# Swapping side chains on a minibinder for tubulin-specific chaperone A

The binder covers a long, mostly helical surface of tubulin-specific chaperone A from Eurotiomycetidae. Glutamates dot this surface, mixed with basic side chains and patches of tyrosine, leucine and isoleucine.

Target sequence: MAPRSQLEIATSAVQRLVKEEASYRREAEQQKERIKKLEAQDASTDENRDYMLKQERLALEETERIFPSLKQKIEESIAKLNGLLVEEGKKGAESNVEHINAAKEAIANARVAEREIA

The starting design, 72 residues long: NKQLDLAIYIVENLIERYERQYRLVPIFFPDEDGNNPEAKEILKIIKAIIEILKAILKVLEKLKKKLEELEQ

Co-folded model of the target and the binder:
Amino acid sequence: MAPRSQLEIATSAVQRLVKEEASYRREAEQQKERIKKLEAQDASTDENRDYMLKQERLALEETERIFPSLKQKIEESIAKLNGLLVEEGKKGAESNVEHINAAKEAIANARVAEREIA
Amino acid sequence: NKQLDLAIYIVENLIERYERQYRLVPIFFPDEDGNNPEAKEILKIIKAIIEILKAILKVLEKLKKKLEELEQ
């Protein structure tokens, strides 16, 4: 199998970031739902409820702390991929259109993911 | 047993948190050309922790089932 170009590698890195952002956002929502359910329980009915709630809130805080770093990484990865797109465009007729199109799609998806973090 | 239920909950929570960390390592410490052996070692450590926690969970679940059988 031929070695992957820097454009392909950067495209895959952006695609991975988008996938992980979506996963982290889903997991944060699941954590919030579990917290809501625990908060709705009568505290007198389960001795463990307050401890479980404390653990869930700590876990949510950990998950939410990742989003600023993830947003910054997405921005950096888009910038890198844009630079590689400019270099590929300089090849003119020798440019790889399929790689260019994949990179452009990855950037569009990454900008959507970035806005979902805000 | 309420203590056993809490222990199972805690172990499940820890597994979830380490699995999230496992997915983050390649994002923040990429190893595209095999140039980051420290990332590979971190991944091995996290995976070992996850496997240990899963083994502990299996033991806790078996104990819970056994205690339920004894209470009949």

Each round makes swaps in the binder's best version so far, called the parent sequence. All structures and outcomes here are computed predictions, untested by experiment.

## Round 1: K2I/R17F

In the binder's first helix, K2 makes a backbone hydrogen bond to target N48, and R17 forms a salt bridge with target E62. Can hydrophobic residues replace them?

Result: Predicted binding is reduced. No reliable pose emerges, so the lost salt bridge is only a suspect.

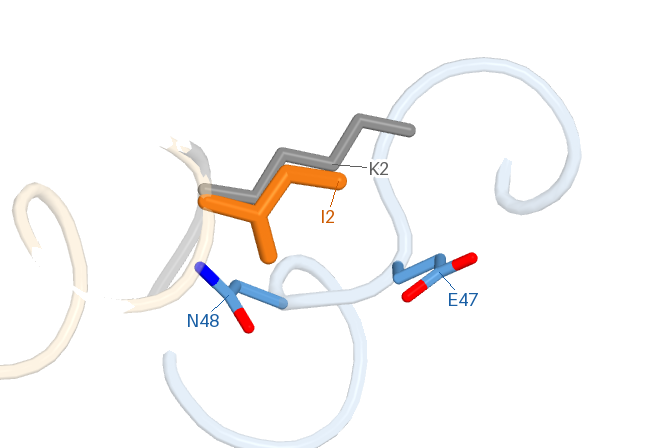
K2I beside target E47 and N48, with the old side chain gray, the new one orange and target residues blue. In every panel, a dashed line is a polar contact in that particular model; the text counts only contacts that most of the models share.

## Round 2: R17V/R20I/R23L

These mid-helix arginines pair with target glutamates: R17 with E62, R20 with E27, and R23 with E20 and E27. What if all turn hydrophobic?

Result: The variant is expected to be a far weaker binder. Its placement is uncertain, plausibly because the acidic patch loses its positive partners.

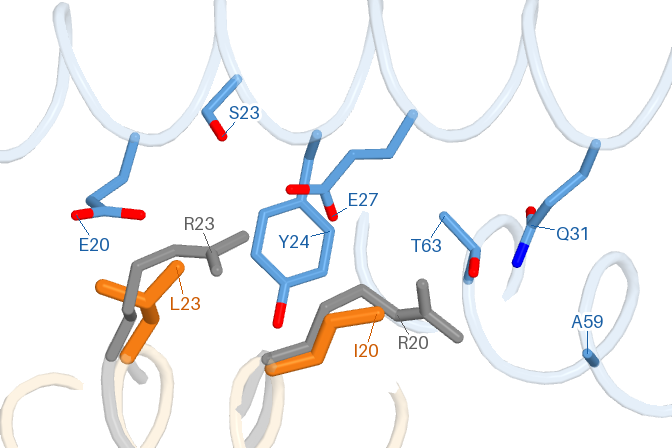
R20I/R23L, laid onto the parent's pose, near target E20, Y24 and E27.

## Round 3: K2Y/Y9K/R20K

K2 bonds to target N48, Y9 rests against target M52 and E56, and R20 engages target Y24, E27 and T63. How do a tyrosine and two lysines fare?

Result: Predicted binding is greatly reduced, with no dependable pose. Lysine keeps R20's charge, so the loss may involve arginine's broader hydrogen bonding or Y9's ring.

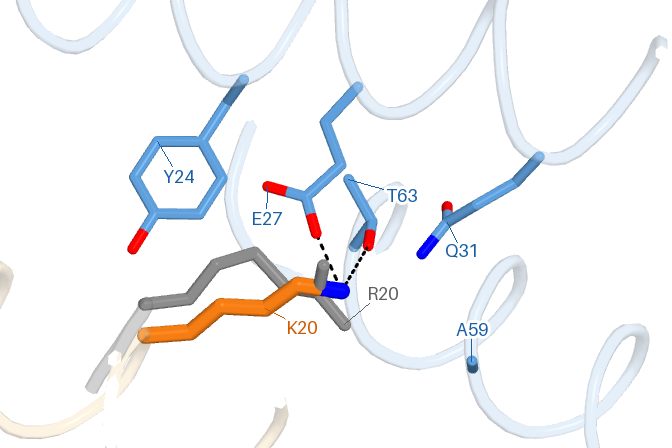
R20K among target Y24, E27 and T63.

## Round 4: K2H/R17Y

Can histidine and tyrosine take over K2's backbone bond to target N48 and R17's salt bridge with target E62?

Result: A weaker binder is expected. H2 keeps the bond and adds contact with target E47, while Y17 lies against target E62. The missing charge pair probably matters, even though binder R20 now reaches that glutamate.

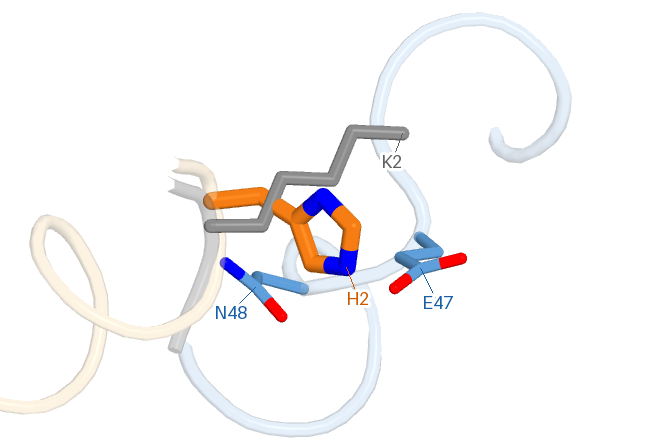
K2H beside target E47 and N48.

## Round 5: K2L/L6G/I27R

At the helix's start, K2 and L6 meet target N48, and L6 also touches target Y51. Near its end, I27 sits against target R16, L17 and E20. What does changing both ends do?

Result: Predicted binding is sharply reduced, and the pose is unresolved. Glycine may cost packing and helix stability, while arginine may suit the partly hydrophobic site poorly.

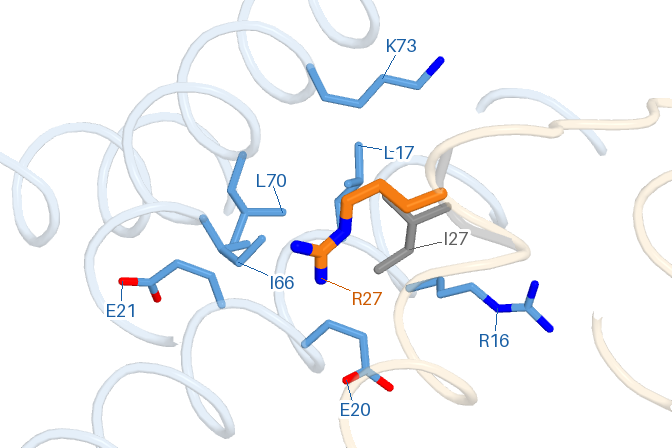
I27R, laid onto the parent's pose, near target R16, L17 and E20.

## Round 6: R20H/R23V

Both arginines pair with target E27, and R23 also with target E20. Will histidine and valine serve?

Result: This is expected to be a much weaker binder. It cannot be placed reliably, perhaps because shorter, largely neutral side chains leave those glutamates unpaired.

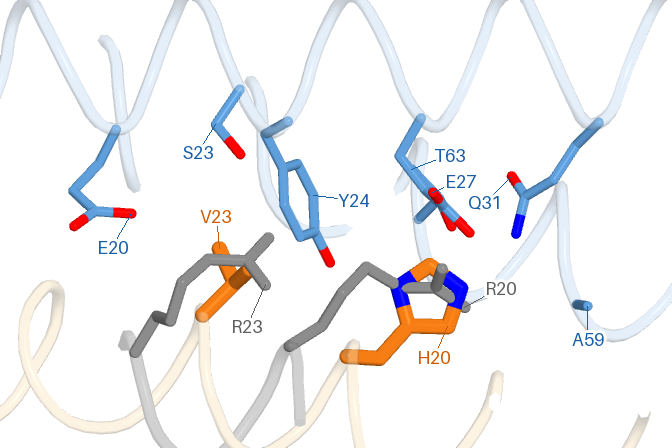
R20H/R23V near target E20, Y24 and E27.

## Round 7: Y9L/R23N

Y9 covers target M52 and E56, while R23 bridges target E20 and E27. What happens with smaller residues?

Result: Predicted binding is heavily reduced. Without a trustworthy pose, either the lost ring or the lost charge could be responsible.

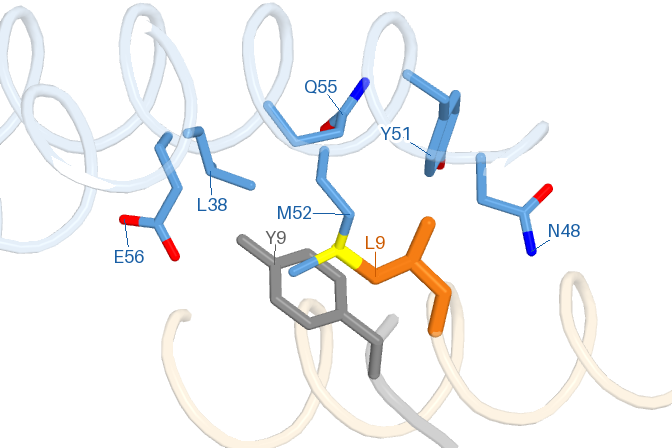
Y9L near target M52, Q55 and E56.

## Round 8: Y9I/R23Y/D33V

Y9 meets target M52 and E56, R23 pairs with target E20 and E27, and D33, in the loop after the helix, has no steady partner. Do uncharged replacements fit?

Result: A far weaker binder is predicted, with no clear pose. The same ring and charge disappear as in round 7, suggesting a shared cause.

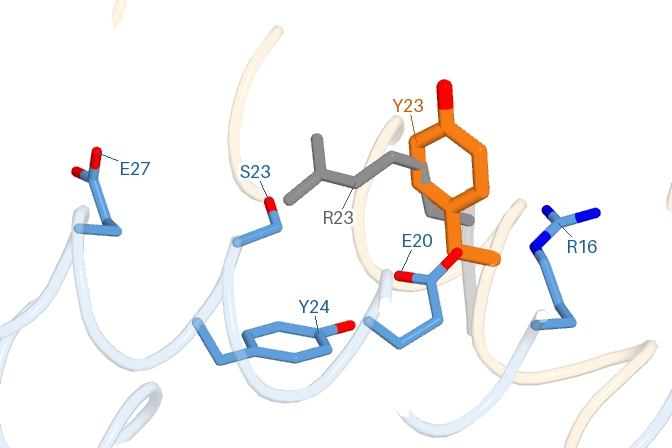
R23Y near target E20, Y24 and E27.

## Round 9: N13M/P26Y

N13 only grazes target E56 and A59, and P26, late in the helix, touches target R16. What do larger side chains bring?

Result: Predicted binding is improved, and this becomes the parent sequence. M13 settles against target Q55 and E56, while Y26 keeps the contact with target R16. Binder R20 gains a salt bridge to target E62 as R23 loses one to target E20. Methionine plausibly fills spare space, though neither swap is tested alone.

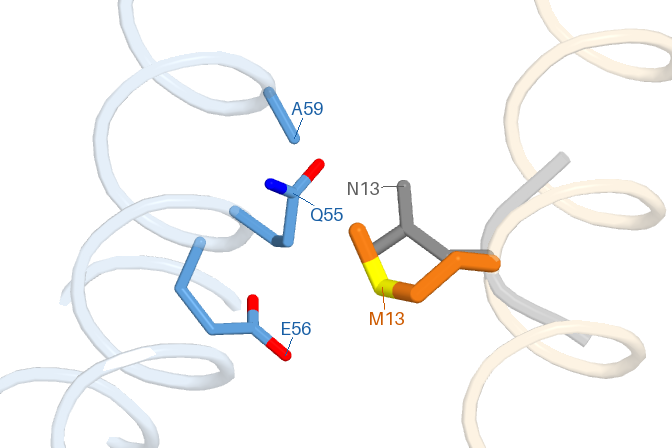
N13M beside target Q55, E56 and A59.

## Round 10: Y9F/R17K/L24A

Y9 hydrogen bonds to target M52 and E56, R17 pairs with target E62, and L24 leans on target Y24 and I66. What if all are trimmed?

Result: The variant is expected to be a stronger binder, and all three swaps carry forward. F9 still lies against target M52, Q55 and E56, K17 keeps the salt bridge, and A24 makes a backbone hydrogen bond to target Y24. The hydroxyl at binder position 9 appears dispensable, but the source of the gain is unclear.

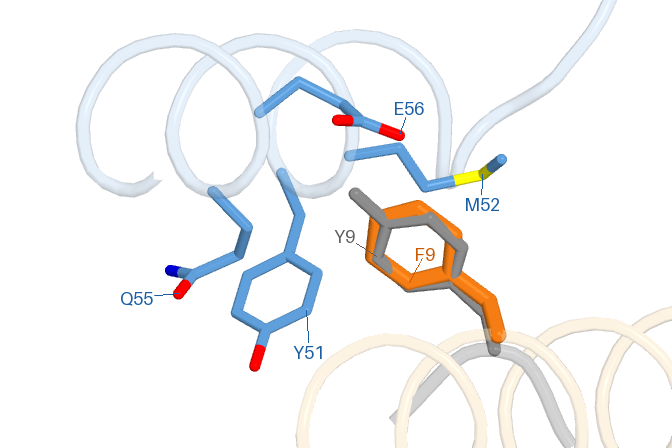
Y9F beside target M52, Q55 and E56.

## Round 11: K17Y/R23Y

K17 pairs with target E62, and R23 with target E27. Can tyrosines stand in?

Result: Predicted binding is greatly reduced. Y17 contacts target E62, and Y23 contacts target E20, S23 and Y24, but both salt bridges vanish. Packing seems a poor substitute for charge here.

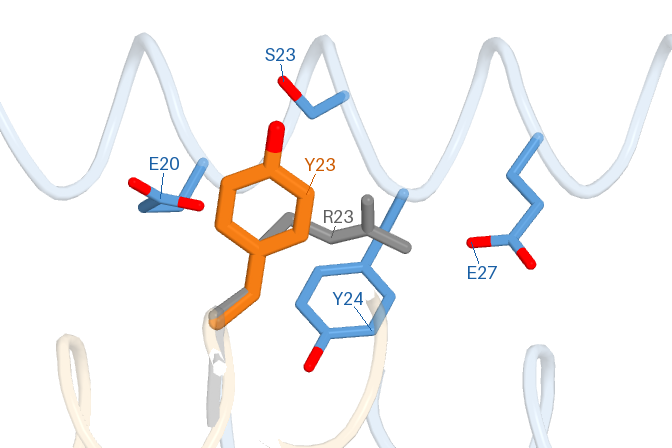
R23Y among target E20, S23, Y24 and E27.

## Round 12: E19G/P30M

Helix residue E19 has no steady target contact, and loop residue P30 just brushes target R16. Do such peripheral positions matter?

Result: Predicted binding is improved, giving a new parent sequence. Neither new residue holds onto the target, but binder E32 gains contact with target A13 and a salt bridge with target K80. Removing proline may let the loop resettle, and removing glutamate may ease repulsion from the acidic surface.

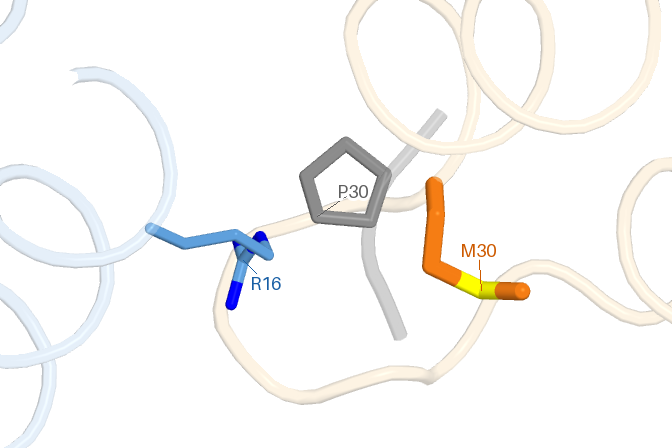
P30M near target R16.

## Round 13: I10A/I27Q/D33E

I10 skims target Y51, I27 nestles against target L17, E20 and L70, and D33 now touches target I9. How do alanine, glutamine and glutamate compare?

Result: A much weaker binder is expected. The pose changes, leaving A10 and E33 without steady partners and Q27 only grazing target R34. Losing the hydrophobic anchor at binder position 27 is a plausible cause.

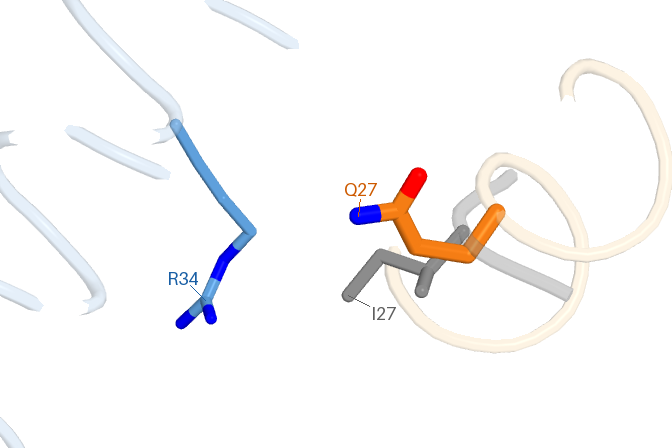
I27Q near target R34, with the old binder laid onto the new pose.

## Round 14: E16Y/R20Q

E16 pairs with target R34 but sits near the like-charged target E27, while R20 bridges target E27 and E62. What if both become neutral?

Result: Predicted binding is steeply reduced. Y16 hydrogen bonds to target A59 and T63, and Q20 to target Y24, but the salt bridges and binder M13's packing are gone. The new bonds probably cannot make up for the arginine.

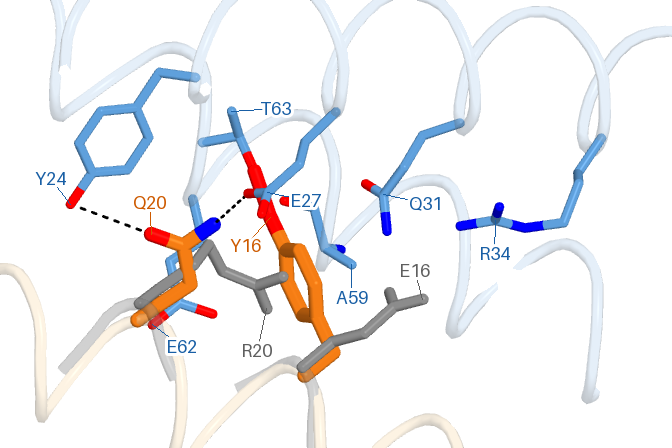
E16Y/R20Q among target Y24, E27, R34, E62 and T63.

## Round 15: E16N/D33K

E16 lies between target R34 and E27, and D33 rests on target I9. Does replacing both acids make a difference?

Result: Predicted binding is essentially unchanged, so the parent sequence stays. N16 scarcely reaches target E27, and K33 still touches target I9. Losing an attraction and a repulsion together may cancel out.

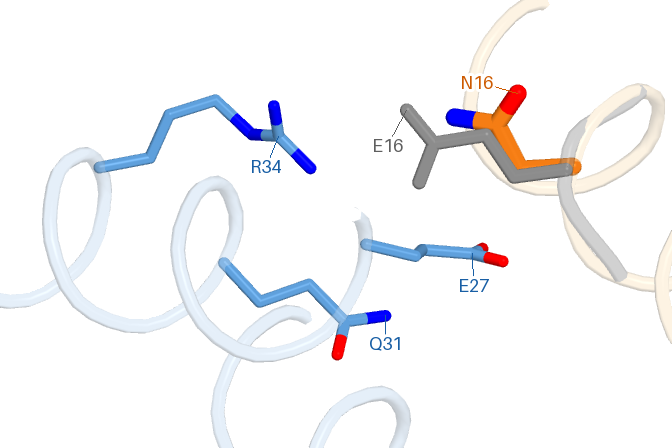
E16N near target E27, Q31 and R34.

## Round 16: F9Y/I27M/F28V

F9 covers target M52, Q55 and E56. At the helix's end, I27 meets target L17, E20 and L70, and F28 meets target I66 and S69. What comes of reshaping these contacts?

Result: The variant is expected to be a weaker binder. Y9 regains its hydrogen bonds and M27 stays packed, but V28 merely brushes target K73, and binder R20 loses its backbone bond to target Y24. Valine may be too small to replace the ring.

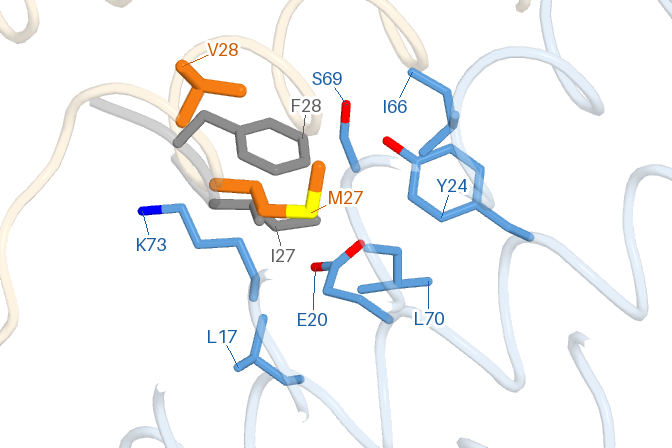
I27M/F28V near target L17, I66, S69, L70 and K73.

## Round 17: I10F/K17V

I10 lightly touches target Y51, and K17 pairs with target E62. Do phenylalanine and valine suit these spots?

Result: Predicted binding is greatly reduced. F10 still hardly reaches target Y51, and V17 only grazes target E62. The lost salt bridge is the likely cost.

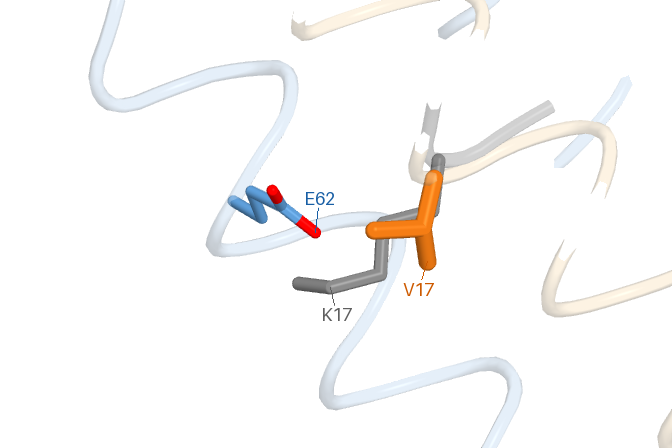
K17V beside target E62.

## The final design

The best design comes from round 12 and carries Y9F/N13M/R17K/E19G/L24A/P26Y/P30M. It is expected to be a far stronger binder than the start, and its interface is predicted with confidence.

Final sequence: NKQLDLAIFIVEMLIEKYGRQYRAVYIFFMDEDGNNPEAKEILKIIKAIIEILKAILKVLEKLKKKLEELEQ

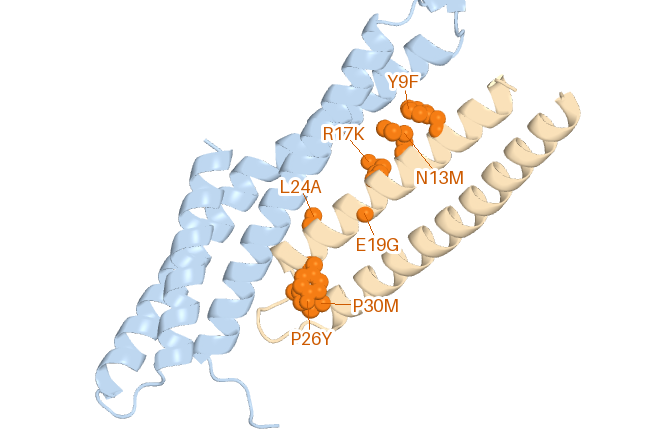
The final complex, with the target pale blue, the binder pale orange and side chains that differ from the start as orange spheres.

## What this target wants

Every round combines swaps, so lessons about single positions are inferences. Most consistently, the predictions favor positive charge in the middle of the binder's first helix: lysine or arginine at 17 for target E62, arginine at 20 for target E27 and E62, and arginine at 23 for target E20 and E27.

On either side, they favor hydrophobic packing. Binder L6, an aromatic ring at 9 and methionine at 13 cover the target from N48 to E56. Binder I27 and F28 cover target L17, I66 and L70, with Y26 against target R16. In the loop, binder E32 adds a salt bridge to target K80, while positions 16 and 33 appear to tolerate some change.

The predictions argue against neutralizing binder positions 17, 20 or 23, removing the rings at 9 or 28, or making 27 polar. Every variant that does so is expected to be a weaker binder, even when it gains contacts elsewhere.